# Side-chain chemistry of a minibinder directed at an ArsR family regulator

The site on this ArsR family transcriptional regulator from Gammaproteobacteria posed a mixed chemical problem. Its helices presented aliphatic side chains among polar ones, while its loops carried lysines and an arginine. Covering such a surface removes water from nonpolar groups, which is favorable, but also from charged ones, which is costly.

Target sequence: MAIDKVMSEHQRLSILLALGAMNGYQTNDSMLQSACAAYGHTMSNDRVLSHLAWLKEQGLVSLESNGAYTMATLSGRGQDVSNGMATCPGVKKPRAK

Starting 63-residue minibinder: SKDAMIEAIAARIQSGEYNFMGNVRLLRRSGNWKEIIAEAKKKYPDDPDAQEDFSDMEAVLKQ

A model of the two together, with the target as the first chain:
């Protein structure tokens, strides 16, 4: 559905923006869930993890898991996509800064 | 007012501050989001990012 695509693209952007706002451009999945909710995107933890796996496959984040949580780190390309300097189909394009 | 709402949403888009769902909620409560979006698209004809954002908001509001 077109609406599901629109919402997924916005949710993925909110994850990249949240990571870019963290010290070291990294945080865990639970913190991302809370940060995205502050952008108005309330998602289950499973949905957040699904987006993170997708973003990793695109080279926009790196992930480390220890069984208790998943740590996500924003890549250089992920930062460029989040600020509009690059594009990635499947991620909402923000205004370039 | 309609003009004030358009300006608030446009300012958020131009600032780079992300607040898509906040803008959707504002439009939903307005009672006339179709007219507001149509007018907003006319006011920013040369801003393709704004055009896309308004179209995304419209798609969500139609549901």

All structures and effects on binding described here came from computational prediction, not laboratory measurement. Each round mutated the best binder so far, termed the reference.

1. Y18F/D56L altered two polar binder residues. Tyr18, in a loop, had hydrogen-bonded to target His10 and His41 and rested against Leu13, Leu17 and Tyr39. Asp56, in helix 4, had touched target Val6, hydrogen-bonded to His10 and formed a salt bridge with Lys92. The variant's predicted engagement with the target faded sharply, and no reliable complex emerged. Lost polar bonds were a plausible cause, although the two mutations could not be separated.

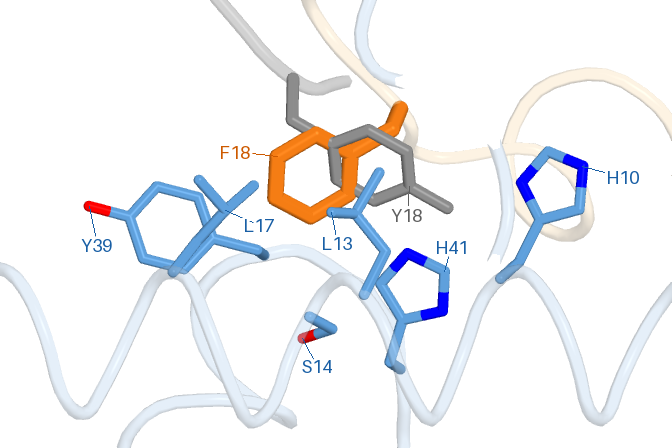
Y18F near target His10, Leu13, Leu17, Tyr39 and His41, with the old side chain gray, the new one orange and target residues blue. Only one of the repeated predictions is pictured each time, with dashes for its possible hydrogen bonds; some don't hold up in repeat predictions, and the text doesn't count them.

2. F20Y added a hydroxyl to the binder's Phe20, which lay in helix 2 against target His10. Per the model, binding moved downward relative to the reference. The binder could not be placed with confidence; perhaps the position tolerated a polar group poorly.

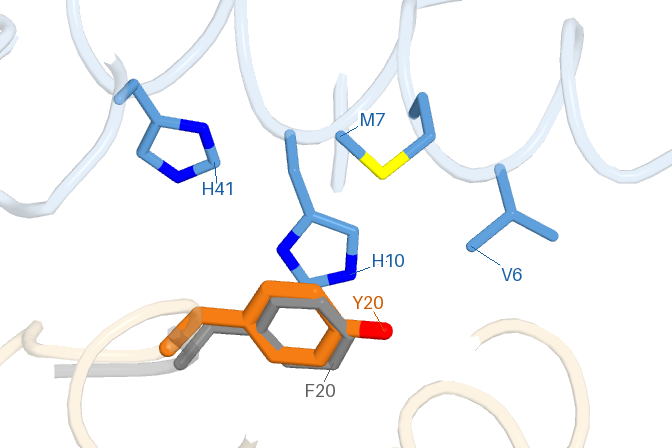
F20Y near target Val6, Met7, His10 and His41.

3. F20Q exchanged the same ring for a flexible amide. Introduced into this binder, it was a setback for predicted binding. The placement was again uncertain, but both results suggested a preference for a nonpolar ring beside target His10.

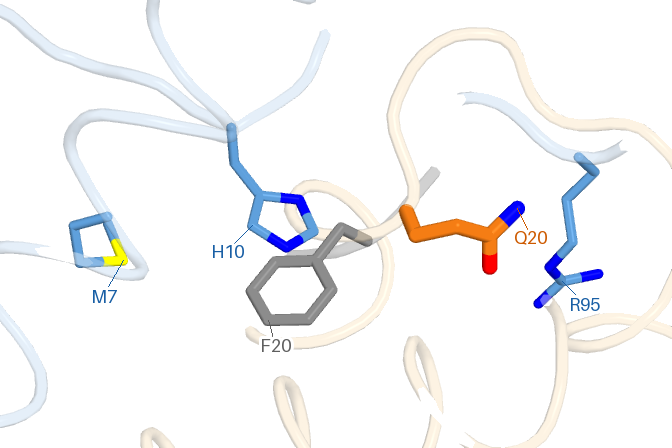
F20Q near target Met7, His10 and Arg95.

4. D47R/D53E changed the binder's loop residue Asp47 and helix 4 residue Asp53, which had formed salt bridges with target Arg95 and Lys92, respectively. The variant's computed affinity decreased, leaving no dependable structure. Repulsion between the arginines was conceivable, but the longer acid may also have contributed.

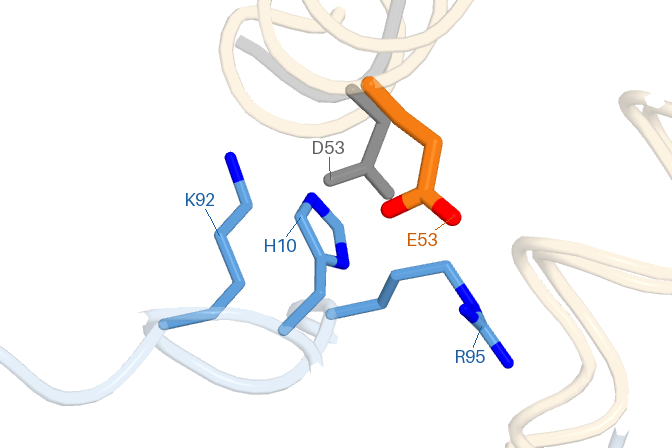
D53E near target His10, Lys92 and Arg95.

5. A single change was made to the binder, D53R, reversing a charge paired with target Lys92. The predicted outcome for binding was a decline. No contacts could be trusted, but an attraction had presumably become a repulsion.

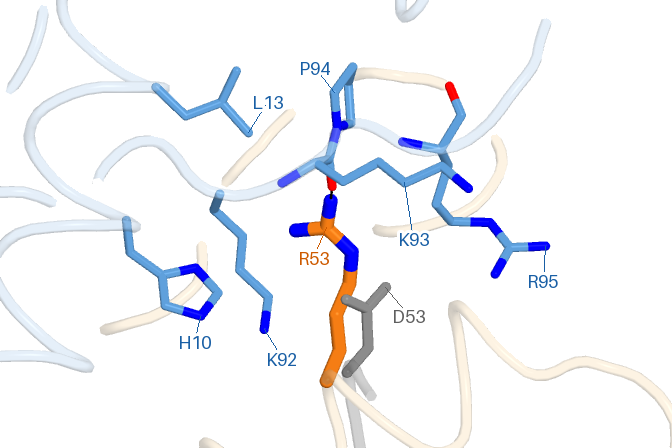
D53R near target His10, Leu13 and Lys92 through Arg95.

6. D49Q/D56E modified the binder's helix 4, where Asp49 had only grazed target Lys93 and Arg95, and Asp56 had engaged target Val6, His10 and Lys92. What the pair produced was much tighter modelled binding, and it became the reference. Gln49 hydrogen-bonded to the backbone of target Lys93 and lay against Arg95. Glu56 kept the aspartate's contacts and added packing on target Lys92, despite approaching the like-charged Glu9. Greater reach may have helped at either position or both.

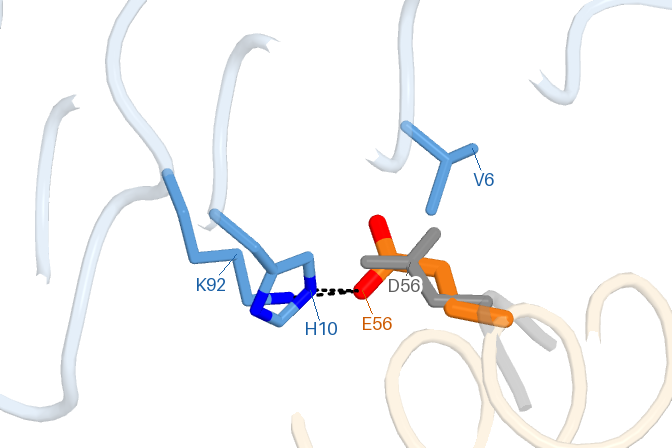
D56E near target Val6, His10 and Lys92.

7. A59V enlarged the binder's Ala59, a helix 4 residue touching target Met1. The variant's predicted engagement intensified, and the mutation joined D49Q/D56E in the reference. Val59 reached target Ile3 and Val6 as well as Met1, so its branched side chain probably buried more of this nonpolar patch.

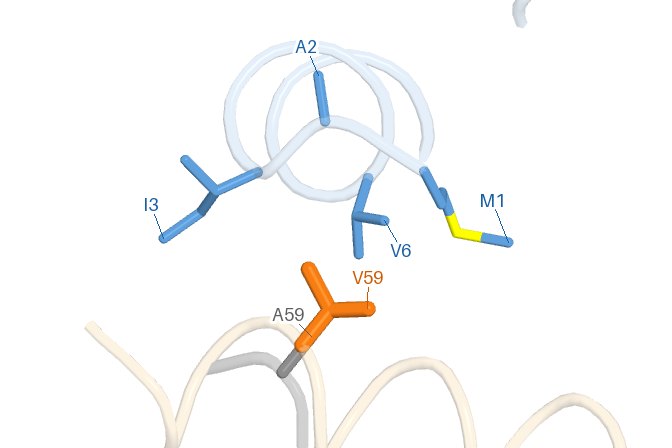
A59V near target Met1, Ala2, Ile3 and Val6.

8. V60A trimmed the next binder residue, which in the reference only brushed target Ile3, Val6 and Met7. Per the model, binding moved steeply downward. Ala60 still grazed target Ile3 and Met7, while binder Tyr18 traded packing on target Tyr39 for His10. These modest changes hardly explained the loss; the valine may have helped position the helix.

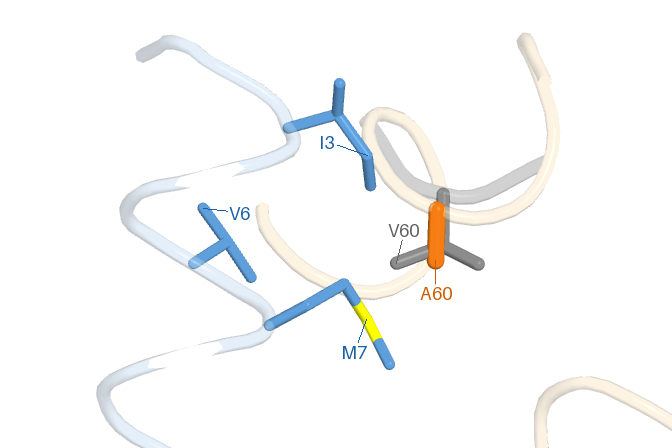
V60A near target Ile3, Val6 and Met7.

9. F20L replaced the helix 2 ring that contacted target His10 with an aliphatic group. In this binder, it was a major setback for predicted binding. Leu20 retained that contact, but binder Tyr18 lost its hydrogen bond to target His10 and its packing on Leu17 and Tyr39. Taken with the tyrosine and glutamine results, this suggested that phenylalanine's shape mattered along with its hydrophobicity, possibly by keeping Tyr18 seated.

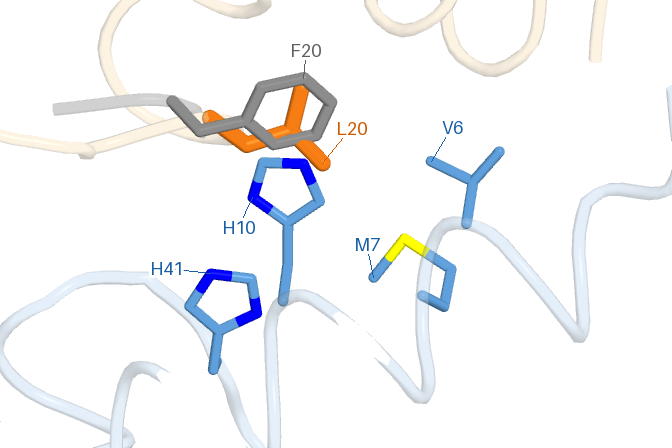
F20L near target Val6, Met7, His10 and His41.

10. Q49D/E56N shortened binder Gln49, which had contacted target Lys93 and Arg95, and binder Glu56, which had linked target His10 and Lys92. Computed affinity decreased greatly, and the binding geometry was unresolved. Reduced reach and the loss of charge at position 56 were both possible causes.

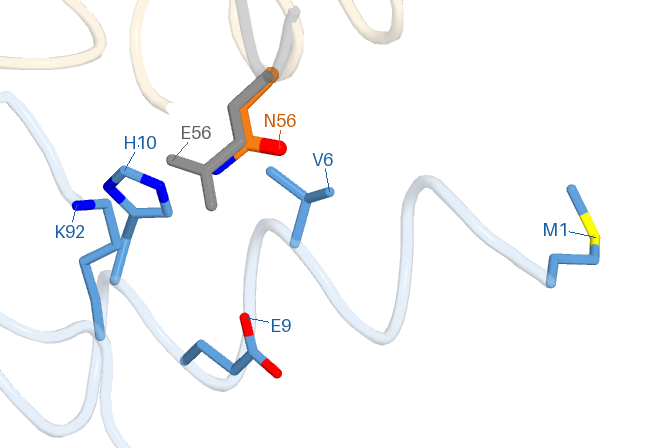
E56N near target Val6, Glu9, His10 and Lys92.

11. Two changes were made to helix 4, D53E/V59M, lengthening an acid paired with target Lys92 and the valine that covered target Met1, Ile3 and Val6. The predicted outcome was a large decline. Glu53 kept the salt bridge and added packing on the lysine, whereas Met59 lost target Met1, and binder Tyr18 exchanged packing on target Tyr39 for His10. Methionine may have fitted the patch poorly, but D53E, also present in round 4, could not be excluded.

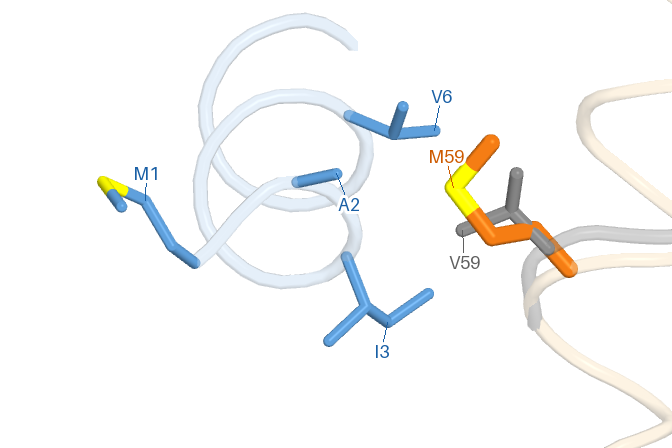
V59M near target Met1, Ala2, Ile3 and Val6.

12. Q14E/K34E placed acids at binder Gln14 in helix 1, which had lightly touched target Arg95, and binder Lys34 in helix 3, which had no persistent target contact. What they produced was much weaker modelled binding. Neither glutamate contacted the target steadily. Binder Ile13 lost its backbone hydrogen bond to target Arg95, although binder Tyr18 gained packing on target His10. The effect therefore seemed indirect, perhaps arising from altered charge within the binder.

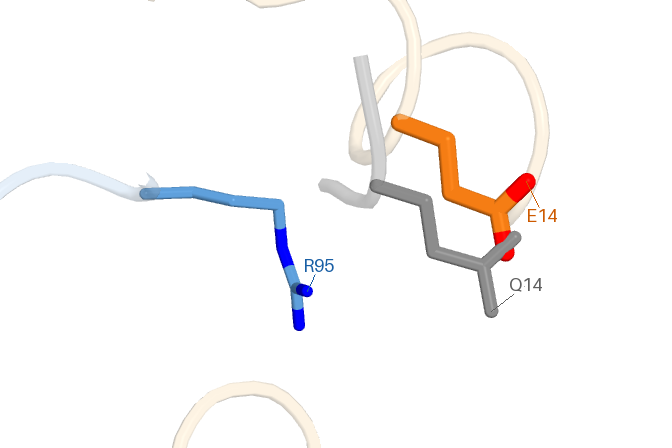
Q14E near target Arg95.

13. D53H/Q63R replaced an acidic partner of target Lys92 and the binder's terminal Gln63, which had rested on target Ile3. Predicted engagement faded markedly, with no credible arrangement of the chains. Loss of the acid would agree with round 5, though a new charge beside the isoleucine may also have been costly.

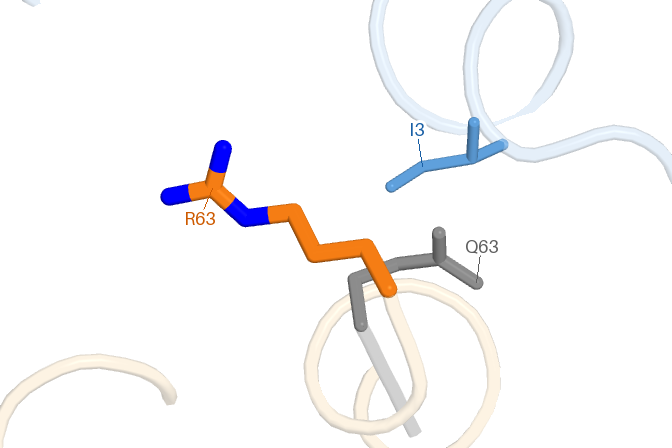
Q63R near target Ile3.

14. I13Y put an aromatic ring on helix 1, where binder Ile13 had made a backbone hydrogen bond to target Arg95. Per the model, binding moved downward from the reference. Tyr13 kept that bond and added another, plus packing, with the same arginine. However, binder Gln49 lost its packing on target Arg95, as did binder Val59 on target Val6. The local gain apparently came at the expense of the wider fit.

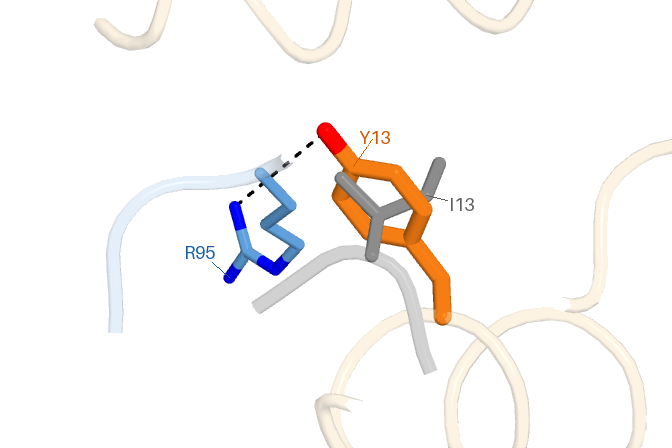
I13Y near target Arg95.

15. Q49D/M57R altered binder Gln49, the partner of target Lys93 and Arg95, and binder Met57, a helix 4 residue without stable target contacts. Introduced together, the mutations were a severe setback for predicted binding, and no trustworthy complex resulted. Losing the glutamine, as in round 10, may have mattered, but Arg57 could also have disturbed the binder's fold.

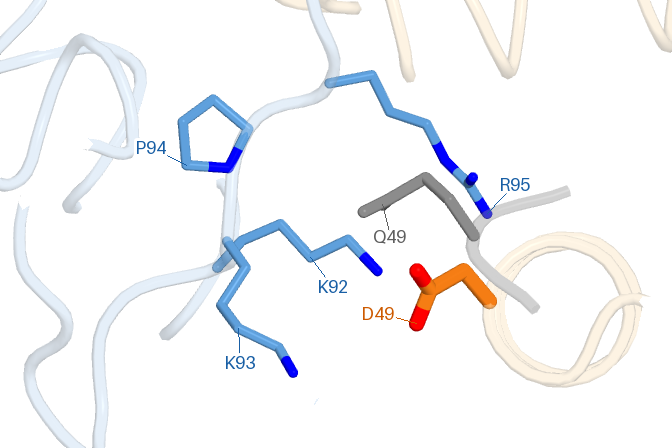
Q49D near target Lys92, Lys93, Pro94 and Arg95.

16. Q49K/E52K substituted lysines for the same glutamine and for binder Glu52, which had formed a salt bridge from helix 4 to target Lys92. Expected affinity decreased steeply. The contacts could not be established, but two added positive charges facing a basic loop made repulsion a likely explanation.

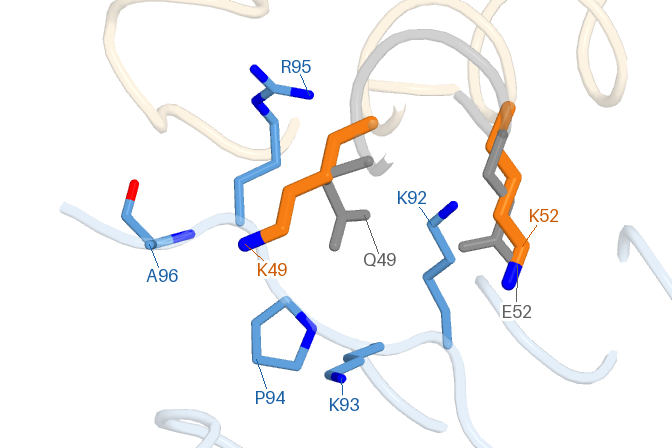
Q49K/E52K near target Lys92 through Ala96.

The best design overall was the round 7 reference, D49Q/D56E/A59V. It had a confidently modelled interface and was predicted to bind far better than the starting design.

Final sequence: SKDAMIEAIAARIQSGEYNFMGNVRLLRRSGNWKEIIAEAKKKYPDDPQAQEDFSEMEVVLKQ

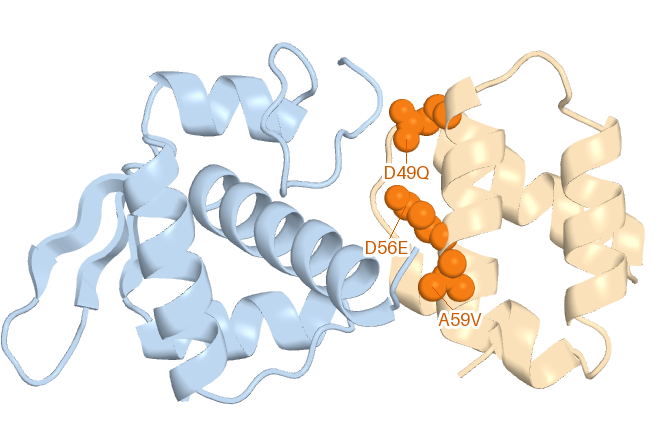
The final complex, with the target pale blue, the binder pale orange and side chains differing from the start as orange spheres.

The predictions favored a binder that matched three regions of the target. Around target His10 and His41, they favored a hydrogen-bonding tyrosine at binder position 18 and phenylalanine at 20, where tyrosine, glutamine and leucine each fared worse. Along the target's basic loop, from Lys92 to Arg95, they favored binder acids at 47, 52 and 53, glutamine at 49, and a glutamate at 56 that also reached target His10, with binder Ile13 supplying a backbone hydrogen bond. Against the target's nonpolar N-terminal patch, they favored compact, branched valines at binder positions 59 and 60. The preferences at 18, 47, 49, 52 and 56 rested on paired mutations and were less certain. The changes to avoid were positive charge facing the basic loop, removal of the polar partners of target His10, and substitutions that added local contacts while loosening those elsewhere.